How can a small helical protein grip a surface where nonpolar side chains lie scattered among charged and polar ones? Covering a valine releases ordered water, but covering a carboxylate or an exposed backbone amide costs energy unless the binder supplies a new partner. This was the problem posed by a site spanning helices, strands and loops on a DUF3168 domain-containing protein from Mobiluncus.

Target sequence: MFTLEPARETARNLNTIFTRTQTRAIATLDPTEVTPGVHANRVIALVTAPDYTFTGTSVFEAEWEIWLIAPGAQDIETAWETLETTLEVFRQTYQVTQVKSATYQPANGASFPALICSFETVHTTNQ

Starting minibinder, 79 residues: SSEEEAERLIERLRRARTIDELRDLLEQIRRAGGRDPEILIRAFQAINEIAQREGNLPGEYLELQREAIDLIAAAERAQ

Computed backbone of the complex, before any changes:
Amino acid sequence: MFTLEPARETARNLNTIFTRTQTRAIATLDPTEVTPGVHANRVIALVTAPDYTFTGTSVFEAEWEIWLIAPGAQDIETAWETLETTLEVFRQTYQVTQVKSATYQPANGASFPALICSFETVHTTNQ
Amino acid sequence: SSEEEAERLIERLRRARTIDELRDLLEQIRRAGGRDPEILIRAFQAINEIAQREGNLPGEYLELQREAIDLIAAAERAQ
Repeated sequence: MFTLEPARETARNLNTIFTRTQTRAIATLDPTEVTPGVHANRVIALVTAPDYTFTGTSVFEAEWEIWLIAPGAQDIETAWETLETTLEVFRQTYQVTQVKSATYQPANGASFPALICSFETVHTTNQ
Repeated sequence: SSEEEAERLIERLRRARTIDELRDLLEQIRRAGGRDPEILIRAFQAINEIAQREGNLPGEYLELQREAIDLIAAAERAQ
């Protein structure tokens, strides 16, 4: 499946670097994990479905917008510092082309400060 | 033969120690088998194996992967 395996790989790659650098962050495809994760004082890297562009018969680019969502903090400066630290680790793995400030609003809870990180990965349709 | 040369170059690619070496070997593979997308796909897969083994080092592997994908697309268009 074009969406599922690249997204799983992206989350796995991020979790590898977060663990290796001892960064308090977890990547997940499951939005229901965001609120518990931020309450456990972790940044959540929410991996969403990418956009695909076929550049050949058996090759494509995936275009990502991945949310870095801050844990609850008493002040905004601490939240921004946490997001910036996590972004610097994220950038070790992926060539981020754009970062946008955002607010993550789960369906039934408090909102959290966030960064939306844009980057591209390349894949073949054959595994 | 050209096929045997490409196979030797792919094996050297799997053993490469630097990004510059990987890039140079990818160019050599392109020249040896450059109109055959299957050879270039195998080179891309070897680069992916190295990137996964190294634990997603800085984004230099992403640039190399992109270069390989562009070569595959060009080879497919030439078919």

All structures and outcomes here are a model's predictions, unverified by measurement.

At the start, Phe44 on binder helix 3 lay against target Val122, His123 and Thr124. On helix 4, Arg66 formed salt bridges with target Glu61 and Glu120, Ile69 and Ile72 covered target Val59, and Glu76 hydrogen-bonded to a target loop. Asn56, between these helices, met target Asn13 and Thr93. Each variant was compared with its parent, the best design up to that point.

Basically, I69K with E76Y pushed predicted binding far downward, and the model found no reliable placement for the binder. Ile69 had rested on target Val59 and Val122, while Glu76 had bonded to the backbone of target Thr57 and Ser58. A charge among valines and a ring in place of a carboxylate could each have been costly.

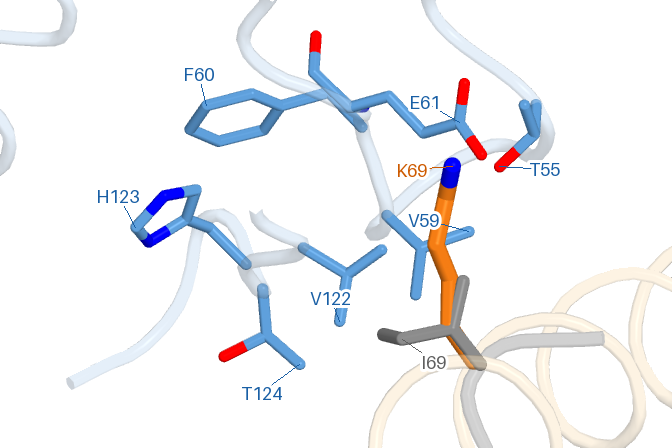
I69K laid onto the parent's pose, with the old side chain gray, the new one orange, and target residues including Val59 and Val122 blue. Each close-up shows one of several predicted models, with close polar atoms joined by dashes; a bond that most other predictions lack is treated as absent in the text.

The helix 3 substitutions I41E and Q45D made the modelled binder hold the target about as well as before. Ile41 had only grazed target Ser58, whereas Glu41 hydrogen-bonded to target Thr124 and Asn126. Asp45 lost the glutamine's faint contact with target Asn126 and Gln127. The new bonds perhaps only repaid the cost of shedding water, and the parent was kept.

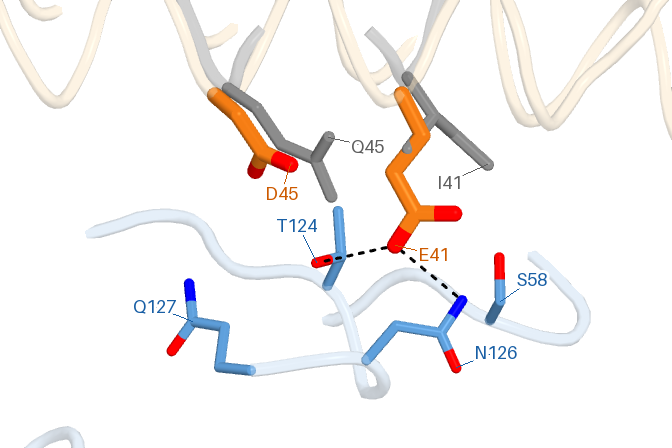
I41E and Q45D with target Ser58, Thr124, Asn126 and Gln127.

In the F44M and R66E variant, the computed bond with the target was far weaker than in the parent, and no dependable complex emerged. Glu66 would have faced target Glu61 and Glu120, plausibly turning attraction into repulsion, though the loss of the Phe44 ring may have contributed.

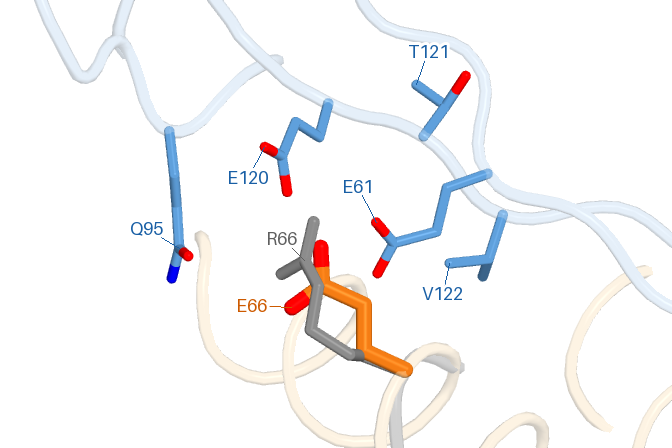
R66E laid onto the parent's pose, with target Glu61 and Glu120.

For the E54Y and R66I variant, the interface was predicted to bind far worse, leaving the binder's position uncertain. Glu54, on helix 3, had merely brushed target Arg20. Suspicion therefore fell on Ile66, which could form no salt bridges, but neither substitution was tested alone.

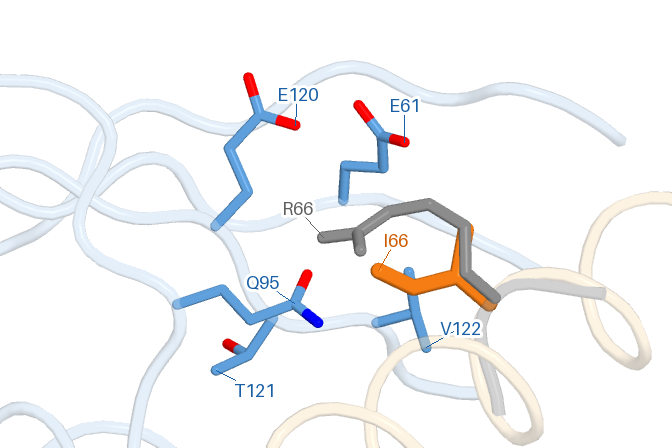
R66I laid onto the parent's pose, with target Glu61, Glu120 and Val122.

With E54W and Q65V, the modelled association seemed to deteriorate sharply, and no convincing arrangement remained. Glu54 and helix 4's Gln65 had hardly touched target Arg20 and Val122, respectively, so the contacts did not explain the loss.

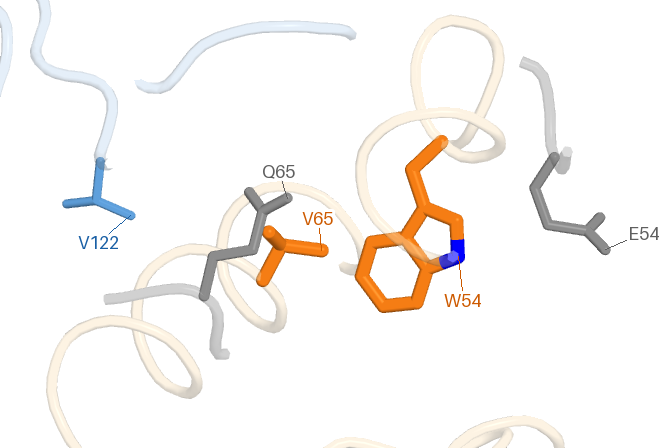
E54W and Q65V laid onto the parent's pose, with target Val122.

The N56S and E76S variant showed greatly reduced predicted binding and could not be placed reliably. Asn56 had hydrogen-bonded to target Asn13, and Glu76 to target Thr57 and Ser58. Serine is polar too, but may have been too short to span either gap.

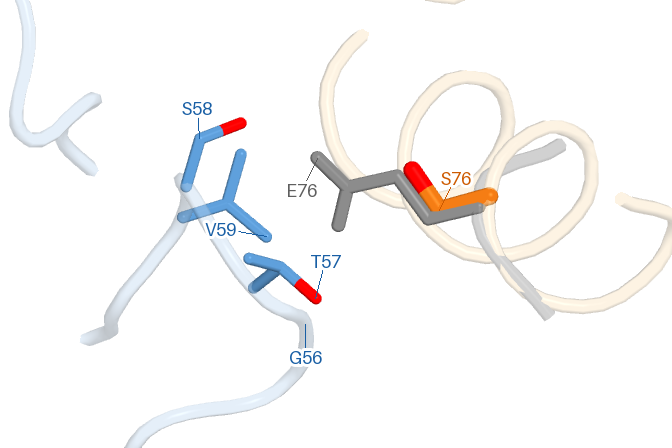
E76S laid onto the parent's pose, with target Gly56 through Val59.

Basically, the loop substitution P58N pushed predicted binding upward. Pro58 had scarcely met target Gln92, whereas Asn58 hydrogen-bonded to the backbone of target Arg91 and Tyr94 and lay against Tyr94 and Gln95. Binder Leu57 also gained a backbone bond to target Thr93 and contact with Tyr94. Replacing proline supplied hydrogen-bond donors and probably freed the loop to settle. This variant became the parent.

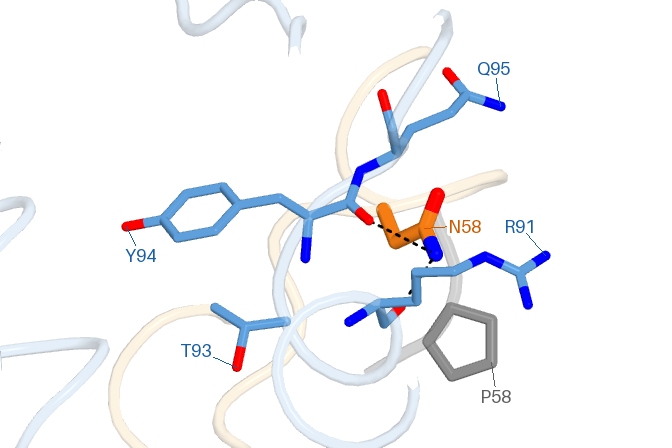
P58N, with the old binder laid onto the new pose beside target Arg91, Thr93, Tyr94 and Gln95.

Together, E38S and I69L made the design bind far worse in the model, with no trustworthy docking. Glu38, on helix 3, had lacked a steady target contact. Leucine is as nonpolar as isoleucine but branches differently, so it may have fitted poorly against target Val59 and Val122, although an indirect effect of E38S remained possible.

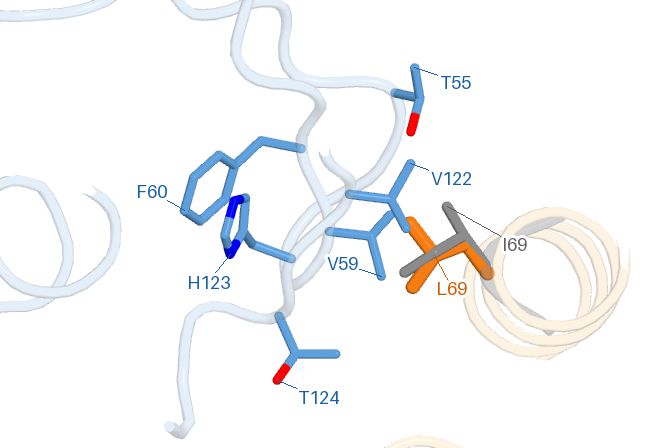
I69L with target Val59, Phe60 and Val122.

In the L13I and N58S variant, the predicted bond with the target was weaker than in the parent. Position 13, on binder helix 1, made no lasting contact either way. Ser58 lost the asparagine's contacts, and Leu57 gave up target Thr93 and Tyr94 for Ile17. This suggested that the asparagine side chain had mattered beyond the removal of proline.

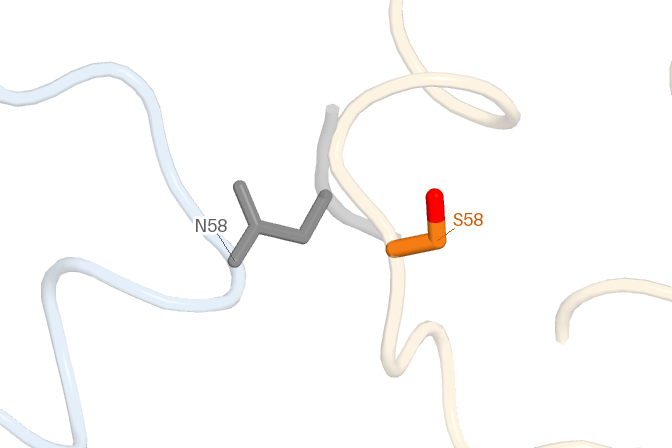
N58S, with the old binder laid onto the new pose and no target residue near enough to draw.

For the I69Q and E76T variant, the computed interface bound far worse and had no well-defined geometry. Gln69 would have brought an amide against the target's valines, and Thr76 lacked glutamate's reach and charge. Either could have been responsible.

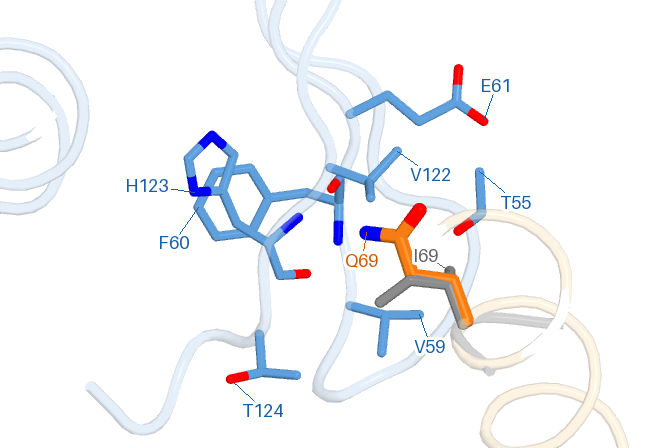
I69Q laid onto the parent's pose, with target Val59 and Val122.

With E76H alone, the predicted association seemed to deteriorate severely, and the binder found no secure position. Glu76 had bonded to the backbone of target Thr57 and Ser58 and to the Ser58 side chain. A carboxylate can accept several hydrogen bonds at once, which histidine probably could not match here, nor could the tyrosine, serine and threonine tried earlier.

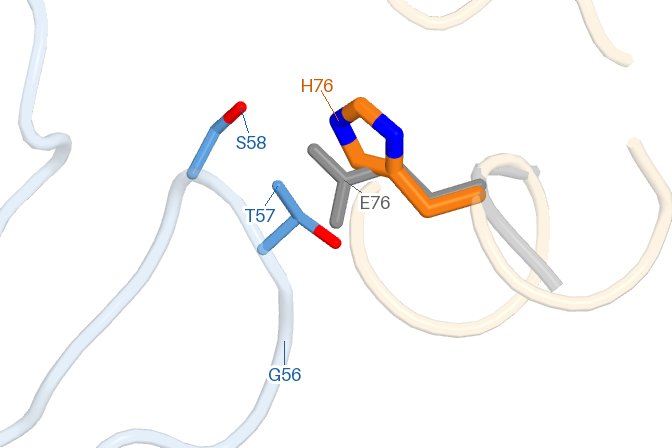
E76H laid onto the parent's pose, with target Gly56, Thr57 and Ser58.

The F44H and Q65A variant showed much reduced binding in the model, without a credible complex. Histidine offered a more polar ring where Phe44 had covered target Val122 through Thr124, and alanine shortened a side chain that had skimmed Val122. Poorer coverage of that strand was a plausible cause.

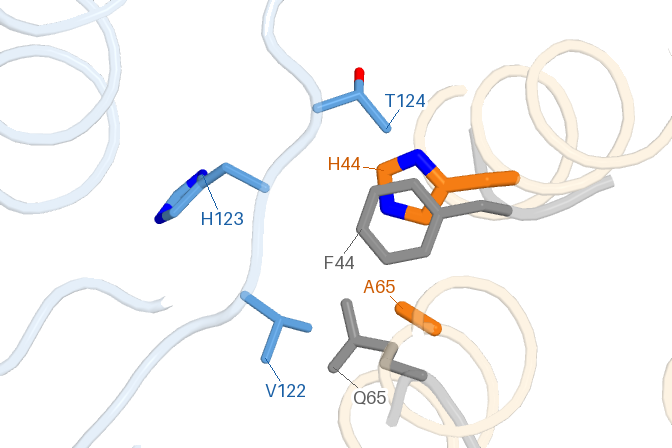
F44H and Q65A with target Val122, His123 and Thr124.

Basically, N48L with I69A pushed predicted binding far upward. Leu48, on helix 3, only grazed target Glu9, as the asparagine had. Ala69 kept target Val59 but released Val122, while binder Gln45 and the Gly59 backbone gained hydrogen bonds to target Thr124 and Gln95, respectively. A smaller residue at 69 may have let the helices seat better, and leucine may have steadied helix 3. Their contributions were not separated, and both passed into the new parent.

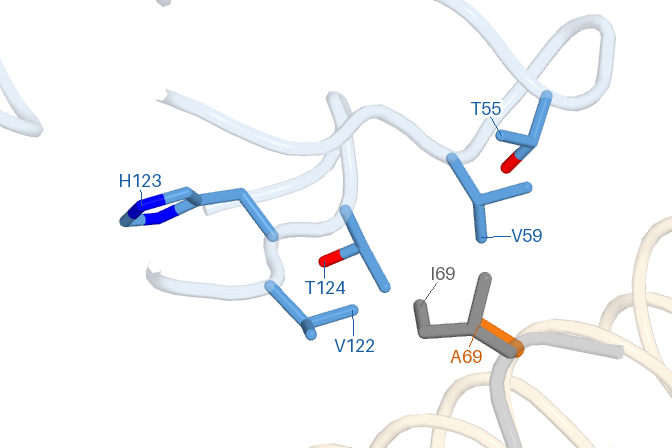
I69A with target Val59, Val122 and Thr124.

Q45K and G55S made the binder hold the target far worse, by prediction. Lys45 bonded to target Ser58 instead of Thr124, and loop residue Ser55 lost the backbone bond that Gly55 had made to target Thr93 in this parent. The binder shifted and Phe44 left target Val122 through Thr124, a loss that probably outweighed the new contacts.

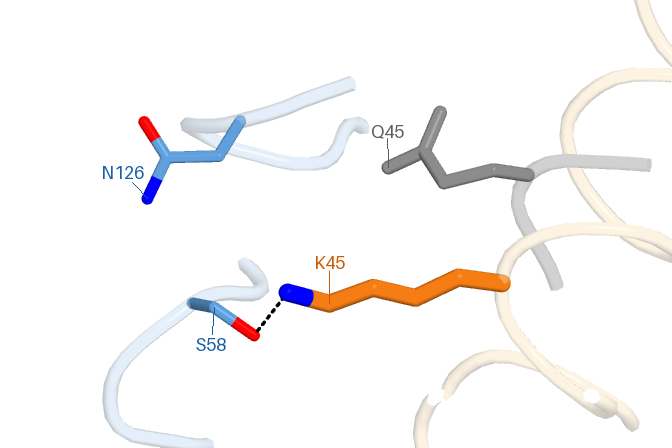
Q45K, with the old binder laid onto the new pose beside target Ser58 and Asn126.

In the F44L and G55L variant, the computed bond with the target was stronger than in the parent. Leu44 retained target Val122 and Thr124, though not His123. Leu55 kept the backbone bond to target Thr93 and added packing against Asn13 and Thr16, while binder Gln52 moved its hydrogen bond from target Glu9 to Asn13. Covering more of the target helix may have supplied the gain, and both substitutions were carried forward.

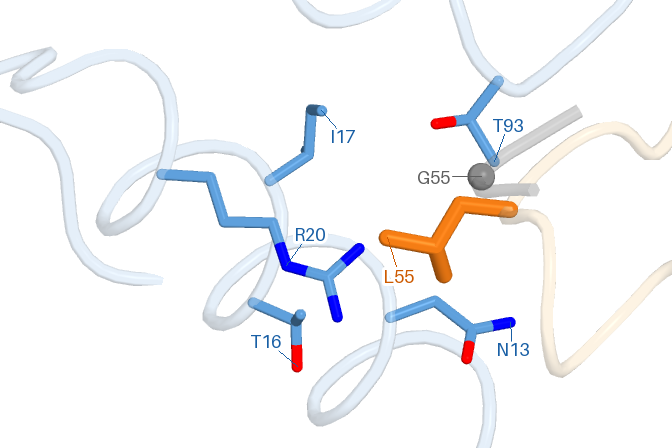
G55L with target Asn13, Thr16 and Thr93.

For the L48V and L55M variant, the interface was predicted to bind far worse. Position 48 stayed at the margin of target Val122. Met55 lay on target Ile17 and Arg20 instead of Asn13 and Thr16 and lost the bond to Thr93, while binder Asn58 lost its bond to target Arg91. A displaced loop, valine's weaker taste for helices, or both could have been responsible.

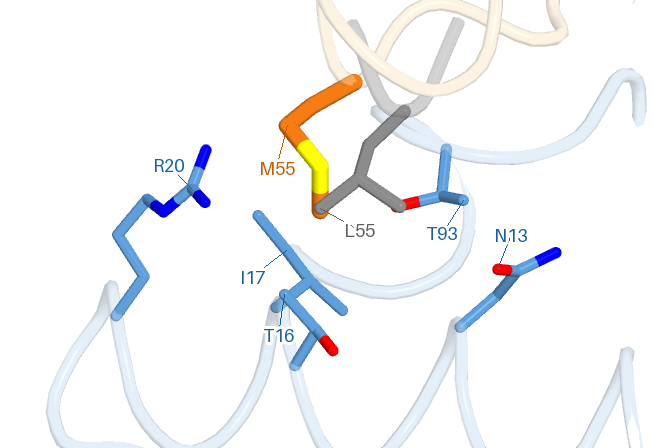
L55M with target Asn13, Thr16, Ile17, Arg20 and Thr93.

The best design thus carried F44L, N48L, G55L, P58N and I69A, and was predicted to bind far better than the start.

Final sequence: SSEEEAERLIERLRRARTIDELRDLLEQIRRAGGRDPEILIRALQAILEIAQRELNLNGEYLELQREAADLIAAAERAQ

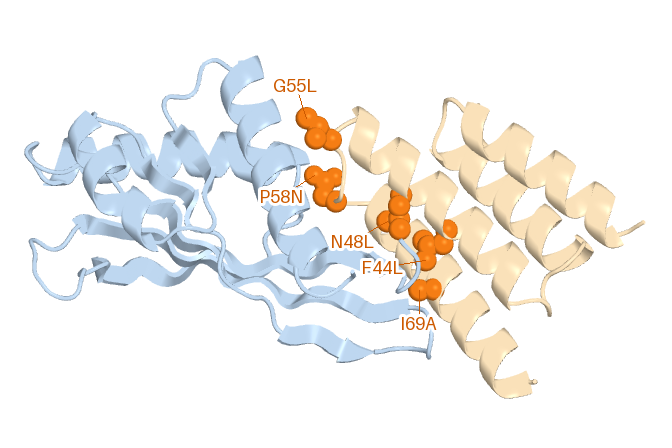
The final complex, with the target pale blue, the binder pale orange, and side chains that differ from the start as orange spheres.

On binder helix 4, the predictions favored glutamate at 76 for the target's Thr57 and Ser58 loop, arginine at 66 opposite target Glu61 and Glu120, and a small alanine at 69 beside Ile72 over target Val59. On helix 3, they favored leucine or phenylalanine at 44 against target Val122 and Thr124, with leucine at 48. In the connecting loop, they favored leucine at 55 against the target helix and asparagine at 58 to bond with the target backbone. Only positions 58 and 76 were tested singly, so the other preferences were less certain. The changes to avoid, by these predictions, were replacing Glu76 or Arg66, putting lysine, glutamine or leucine at 69, and disturbing the loop's backbone bonds to target Thr93.